A lone tryptophan sits on a strand near the end of the target, a DUF4325 domain-containing protein from Actinomycetes. The binder, a nanobody, lies against this strand and a nearby aromatic patch. All structures and binding outcomes here are computed rather than measured.

Target sequence: MGDRHVFEDSQDERGSRRYADAYLDGDGRLVLSIHDLGPVVEDFFGCFEYESFTTFSVEQTTRLRADLGEDLIAAIGERFASQRELAEYAAALVGSGEHWSRAGD

Starting nanobody: QVQLQESGGGLVQAGGSLRLSCAASGRTRGIYAYGWYRQAPGKEREFVATIDYNGITLYADSVKGRFTISRDNAKNTVYLQMNSLKPEDTAVYYCAALLGGGRLVNSRDESAYDYWGQGTQVTVSS

Backbone model:
Amino acid sequence: MGDRHVFEDSQDERGSRRYADAYLDGDGRLVLSIHDLGPVVEDFFGCFEYESFTTFSVEQTTRLRADLGEDLIAAIGERFASQRELAEYAAALVGSGEHWSRAGD
Amino acid sequence: QVQLQESGGGLVQAGGSLRLSCAASGRTRGIYAYGWYRQAPGKEREFVATIDYNGITLYADSVKGRFTISRDNAKNTVYLQMNSLKPEDTAVYYCAALLGGGRLVNSRDESAYDYWGQGTQVTVSS
Repeated sequence: MGDRHVFEDSQDERGSRRYADAYLDGDGRLVLSIHDLGPVVEDFFGCFEYESFTTFSVEQTTRLRADLGEDLIAAIGERFASQRELAEYAAALVGSGEHWSRAGD
Repeated sequence: QVQLQESGGGLVQAGGSLRLSCAASGRTRGIYAYGWYRQAPGKEREFVATIDYNGITLYADSVKGRFTISRDNAKNTVYLQMNSLKPEDTAVYYCAALLGGGRLVNSRDESAYDYWGQGTQVTVSS
């Protein structure tokens, strides 16, 4: 968990879980991820897991590091209260990342 | 078998606002992303905005700060609030829906969308 900041790790009254974080992948790209599990996903998709990823390129990540700080993940954790705040800030500064999602078993 | 019906288009003066709605009907379970696209006369259809099931949004640079996409999952409806409209925003606006289901998709990619509405005309006069 070294280069990872957790924005949310929560459970609702029905047992649905949400995990939202930011990390650097093996190629040095900033990734924003959300994982939802349980009844809310079953109600919406008919399966038990939903995942979403926004991946910024190496170039975009380098520009974000230049703006926010050399230790990017630490700077993100200090400055942003939510992943949405980070996503909006980053997109305004360096452009939208690539967004991927899936719903699965 | 999802049907999408756009509404809210019309004629507006530059600087004005419009709110587009898109109602999804039919087998709407599992729509995990909605998108808005637009096509001006003589131009290719272009991405405007997308929103996923978690409310994560993406916008084209040309509309960022002026347009807001939102969705109401209980009503199976997606909205596009368009403020500070310019003549360049004149186009037919299309709603699109992307079904989830065990695949990884780029919701910005037009070809990922499974269902499309018939479009609503927005005309911004100078």

Numbering is sequential along each chain, not an antibody scheme, and residues are the binder's unless marked as the target's. Each variant is made from and compared with the running best, which changes only where stated.

## Variant 1

Q: S107 in CDR3 grazes target H99. What does S107G do?

A: It is predicted to be neutral. Glycine forms a backbone hydrogen bond with target H99, and the serine side chain seems dispensable.

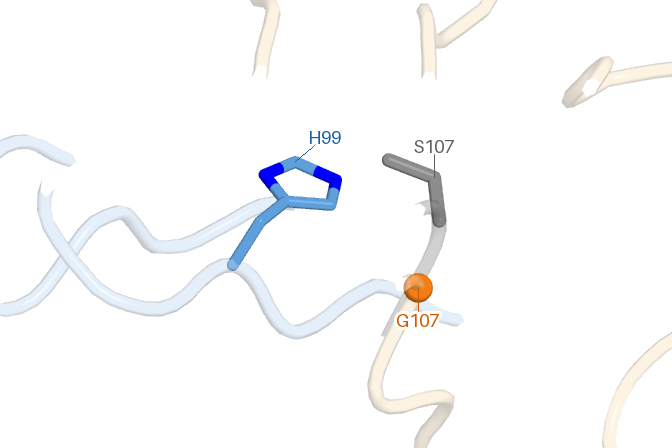
S107G beside target H99, with the old side chain gray, the new orange and target residues blue. Each close-up shows one of several predicted models, with close polar atoms joined by dashes; the text counts only contacts that most of the models share.

## Variant 2

Q: Y32 in CDR1 rests against target F45, Y50 and S101. How does Y32I fare?

A: The modelled interface improves greatly, giving a new running best. Isoleucine contacts target F45, S101 and R102, while CDR3 gains contacts with target F53 and H99. A smaller hydrophobic side chain may let that loop settle closer.

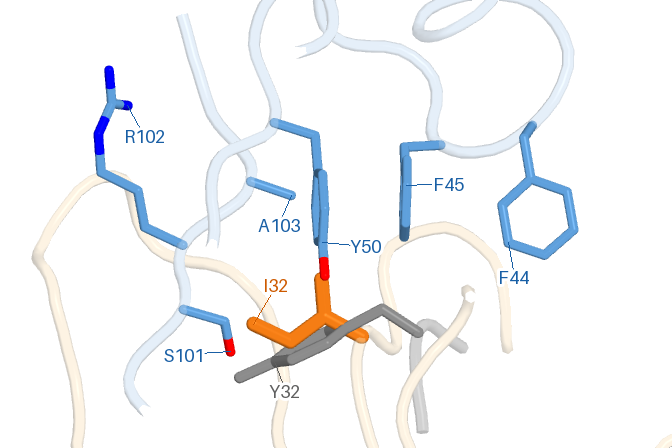
Y32I among target F45, Y50, S101 and R102.

## Variant 3

Q: G30 in CDR1 lightly brushes target F45. What follows from G30I?

A: The modelled interaction gets weaker. Isoleucine still only brushes that ring, so its bulk earns little and may restrict the loop's backbone.

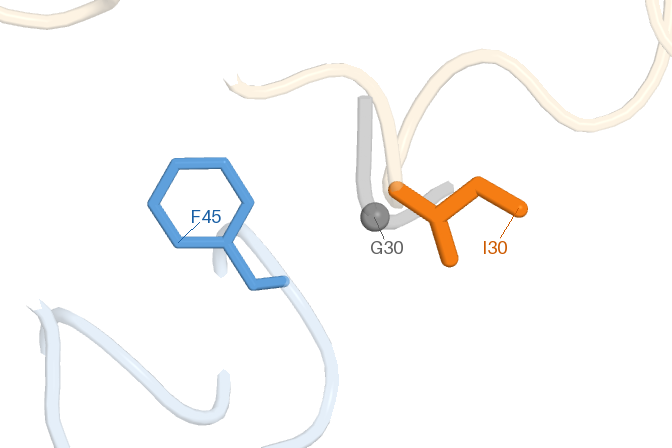
G30I beside target F45.

## Variant 4

Q: In CDR2, D52 hydrogen-bonds to target Y50 and H99, and L58 leans on that histidine. What about D52L with L58N?

A: The pair is predicted to be strongly deleterious, and no reliable binding pose emerges. Leucine cannot make aspartate's hydrogen bonds, a plausible cause, though either mutation could contribute.

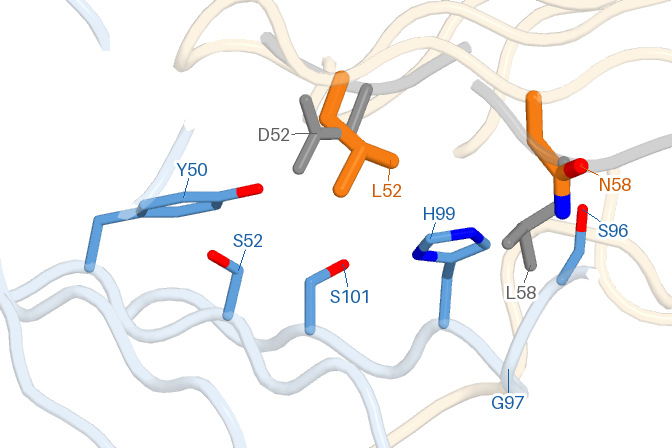
D52L and L58N near target Y50, S96 and H99.

## Variant 5

Q: What if L58, against target H99, changes alone through L58V?

A: This is expected to help, and it joins the running best. Valine touches target S96 and H99, while Y59 and framework K64 gain hydrogen bonds to target S96 and A92, respectively. The shorter side chain probably allows a closer approach.

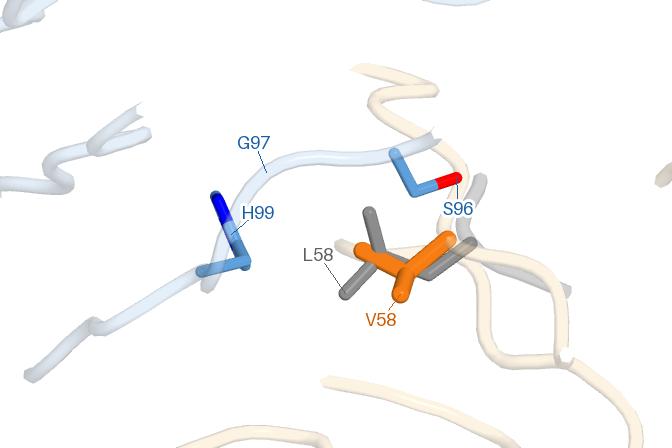
L58V beside target S96, G97 and H99.

## Variant 6

Q: R108 in CDR3 skims target S96 and G97. Does R108Q matter?

A: The modelled interface is about as good as before. Glutamine hydrogen-bonds to the backbone of target H99, perhaps merely replacing a bond to water.

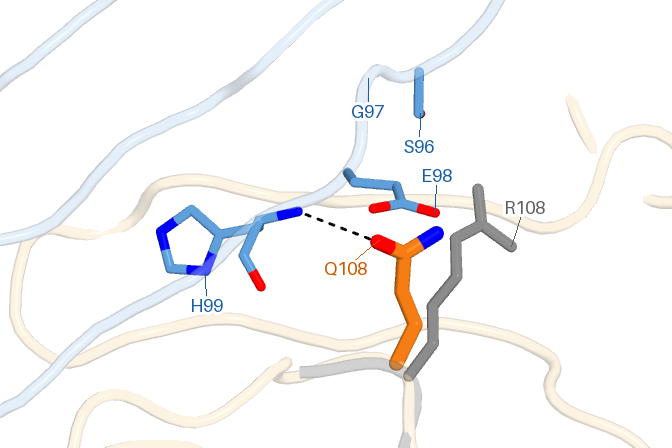
R108Q near target S96 through H99.

## Variant 7

Q: I32 contacts target F45, Y50 and S101 through A103, while V105 in CDR3 pairs backbones with target S101. What do I32Y and V105G do together?

A: The modelled interface deteriorates sharply. Tyrosine keeps only target Y50, and the backbone bond from position 105 shifts to target H99. Variant 2 makes the returning tyrosine the likelier culprit.

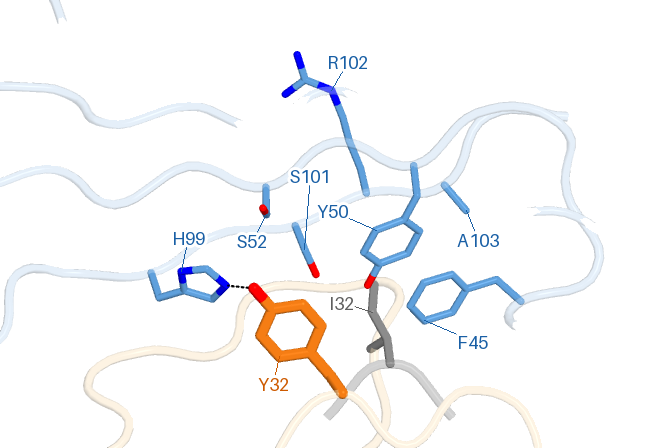
I32Y among target F45, Y50, S101 and R102.

## Variant 8

Q: Y53 in CDR2 nestles against target F44, F45 and Y50, while G102 and V105 pair backbones with target A103 and S101. How do Y53L, G102L and V105E fare?

A: They are expected to hurt badly. L53 loses target F44, L102 bonds to target R102 instead, and E105 keeps its backbone bond. The lost ring or the shifted pairing could explain this, but neither is isolated.

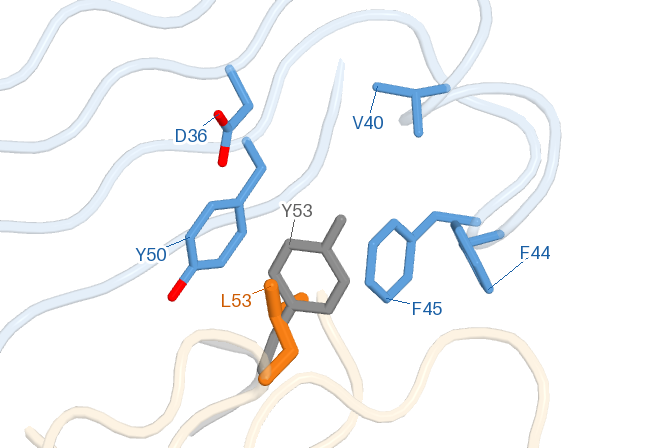
Y53L against target F44, F45 and Y50.

## Variant 9

Q: D52 bonds to target Y50 and H99, the Y59 backbone bonds to target S96, and G100 in CDR3 grazes target A103. What comes of D52G, Y59H and G100P?

A: The modelled interaction gets much weaker, and the binder cannot be placed with confidence. As in variant 4, removing the aspartate is one suspect.

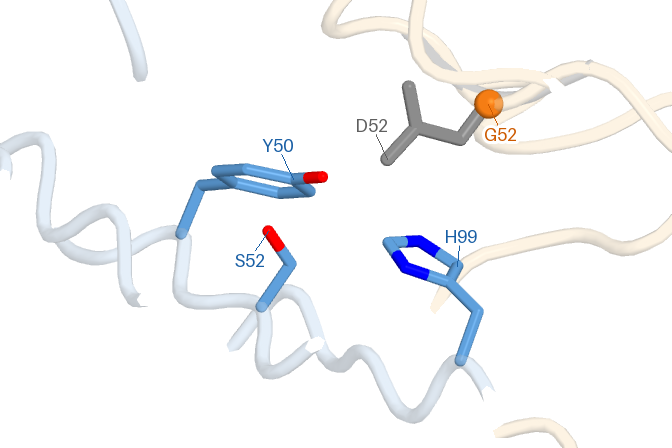
D52G laid onto the earlier design's pose, near target Y50, S52 and H99.

## Variant 10

Q: R29 in CDR1 hydrogen-bonds to the backbone of target E42. What does R29H change?

A: Predicted binding hardly moves. Histidine loses the bond and only skims target F44, suggesting that this bond contributes little.

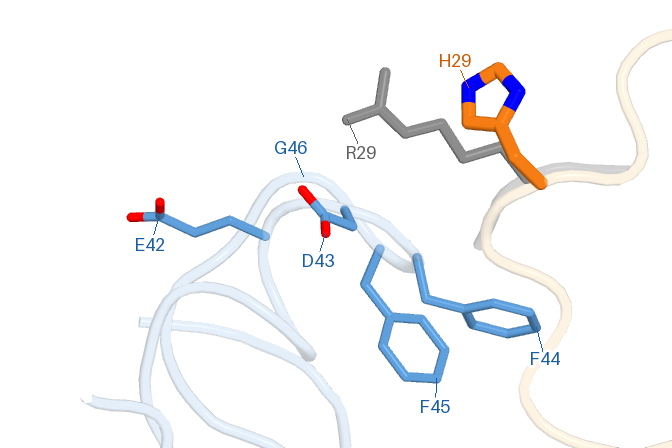
R29H near target E42, D43 and F44.

## Variant 11

Q: N54 in CDR2 hydrogen-bonds to target R18 and, through its backbone, target R84. How does N54D fare?

A: The mutation is predicted to be neutral. Aspartate forms a salt bridge with target R18 and touches target I34 and Y50, but it also lies near target D36. Attraction and repulsion may cancel.

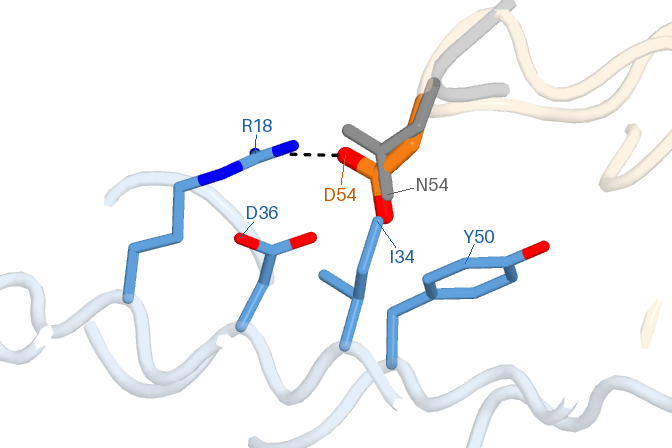
N54D among target R18, I34, D36 and Y50.

## Variant 12

Q: D52 lies against target H99, bonding to it and to target Y50. What happens with the similarly shaped D52N?

A: The modelled interface deteriorates greatly. Asparagine keeps both hydrogen bonds, although N54 loses target R18 and V58 loses target S96. The negative charge itself probably matters, which the local contacts alone would not reveal.

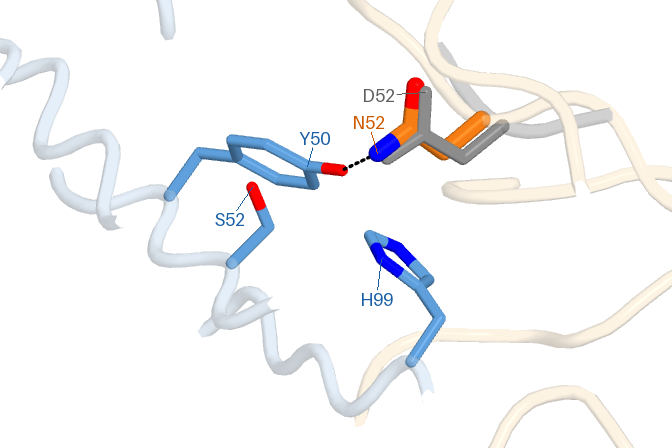
D52N beside target Y50, S52 and H99.

## Variant 13

Q: G100 barely reaches target A103, and S107 touches target H99 and bonds to its backbone. What about G100P with S107L?

A: The modelled interaction gets stronger, and both enter the running best. Proline rests on target A103, while leucine keeps the backbone pairing and covers target H99 and S101. A stiffer loop, added nonpolar contact or both may outweigh the contacts that I32 loses.

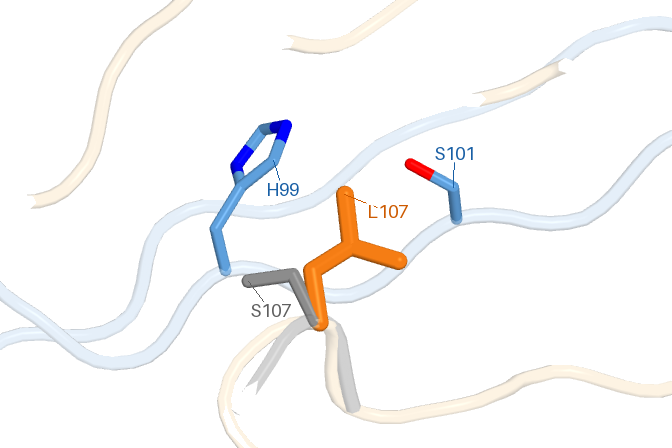
S107L beside target H99 and S101.

## Variant 14

Q: V58 sits against target H99. What does V58S do?

A: It is expected to make little difference. Serine trades that contact for a hydrogen bond to the backbone of target G97. Given variant 5, small size seems more important here than hydrophobicity.

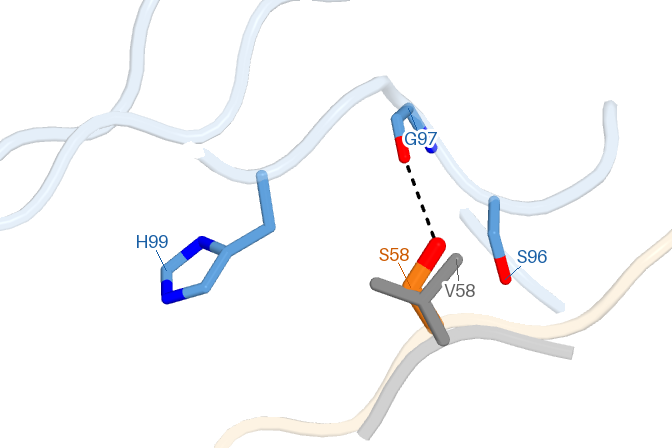
V58S near target S96, G97 and H99.

## Variant 15

Q: In CDR3, G101 grazes target A103, R108 now forms a salt bridge with target E98, and D109 has no lasting contact. How do G101S, R108M and D109R fare?

A: The trio is predicted to be beneficial and becomes the running best. Binder S101 pairs backbones with target A103, methionine lies against target E98, and R109 has no steady partner. Extended pairing may help, but the credit cannot be divided.

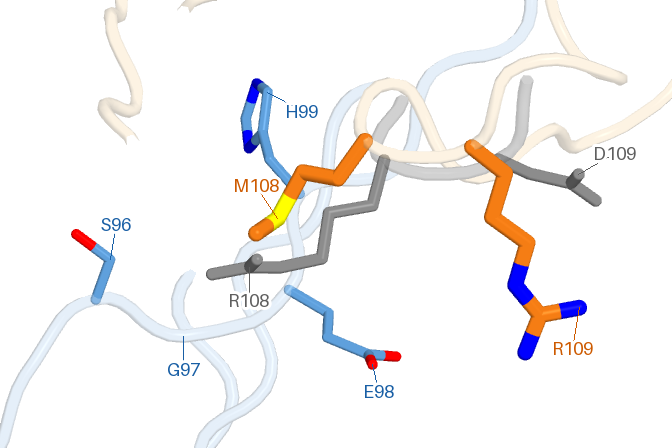
R108M and D109R with target S96 through H99.

## Variant 16

Q: N54 bonds to target R18 and D36, while L104 in CDR3 fits among target F53, W100, S101 and R102. What follows from N54A with L104G?

A: The modelled interaction gets far weaker. Alanine touches target I34 and Y50 but loses both bonds, and glycine scarcely reaches the strand. Lost polar partners and a vacated hydrophobic niche are both plausible costs.

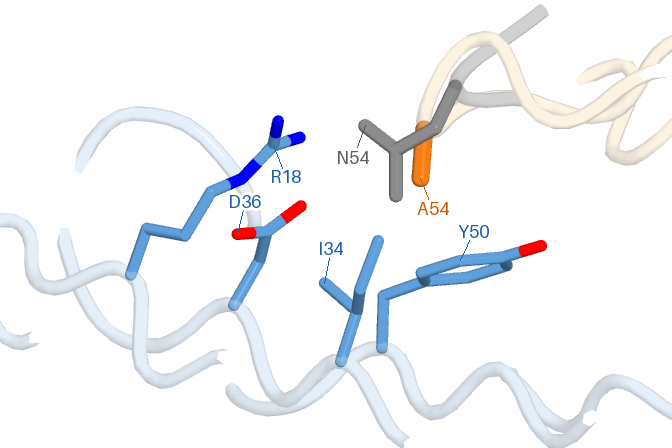
N54A among target R18, I34, D36 and Y50.

## Variant 17

Q: I32 touches target F45 and A103, Y53 meets the aromatic patch, and binder S101 pairs with target A103. What do I32R, Y53F and S101E do?

A: Together they are expected to hurt severely. Arginine contacts target F45, Y50 and R102 and bonds to target S101, phenylalanine keeps the aromatic contacts, and glutamate loses the pairing. A bulky, charged residue at 32 may fit poorly, though the other mutations could share the blame.

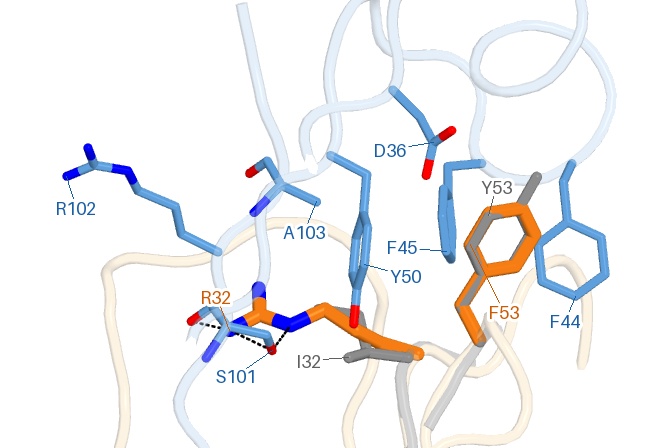
I32R and Y53F near target F44, F45, Y50 and S101.

## Variant 18

Q: G30 and V105 make backbone bonds with target F44 and S101, while N106 bonds to target E98 and touches target W100. What about G30F, V105F and N106I?

A: The set is predicted to be highly deleterious. F30 contacts target F44 and F45 without the backbone bond, F105 stays paired, and I106 keeps its neighbours but loses its hydrogen bond. Replacing G30 may again be costly, as may removing the amide at 106.

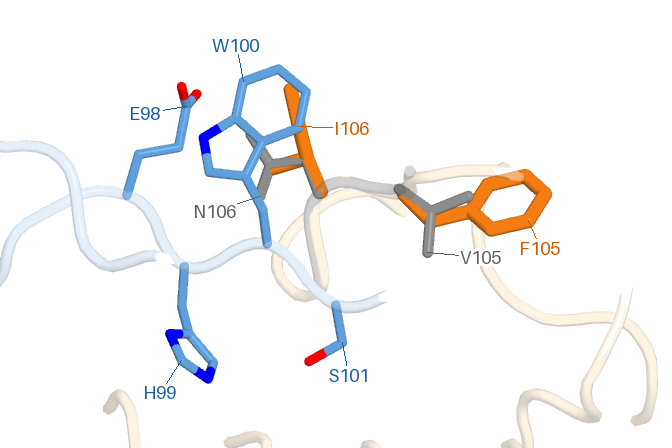
V105F and N106I along target E98 through S101.

## Variant 19

Q: V105 pairs backbones with target S101. What does V105G do alone?

A: The modelled interaction is essentially as strong as before. Glycine keeps the bond, which needs no side chain, and R109 gains a salt bridge with target E98. This supports tyrosine as the main problem in variant 7.

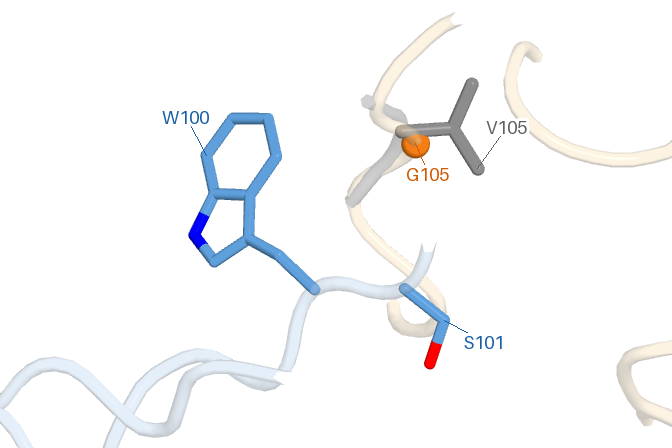
V105G beside target W100 and S101.

## What the target wants

The overall best is variant 15, which carries Y32I, L58V, G100P, G101S, S107L, R108M and D109R. Its interface is confidently modelled, and it is predicted to bind far better than the start.

Final nanobody: QVQLQESGGGLVQAGGSLRLSCAASGRTRGIIAYGWYRQAPGKEREFVATIDYNGITVYADSVKGRFTISRDNAKNTVYLQMNSLKPEDTAVYYCAALLPSGRLVNLMRESAYDYWGQGTQVTVSS

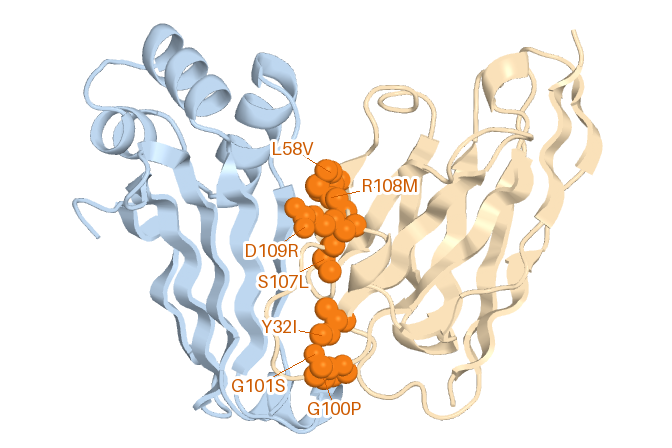
The final complex, with the target pale blue, the binder pale orange and side chains that differ from the start as orange spheres.

The predictions favor a CDR3 whose backbone pairs with target H99, S101 and A103. The clearest side-chain preferences are a compact hydrophobic residue at 32 against target F45, aspartate at 52 facing target Y50 and H99, glycine at 30 and a small residue at 58.

Combined mutations suggest, less firmly, keeping an aromatic ring at 53, hydrogen-bonding groups at 54 and 106, and leucine at 104 against target W100, along with P100 and L107. Positions 29 and 105 each tolerate a smaller residue. The predictions argue against bulk at 30 or 32 and against neutralizing D52, even with a side chain that keeps its hydrogen bonds.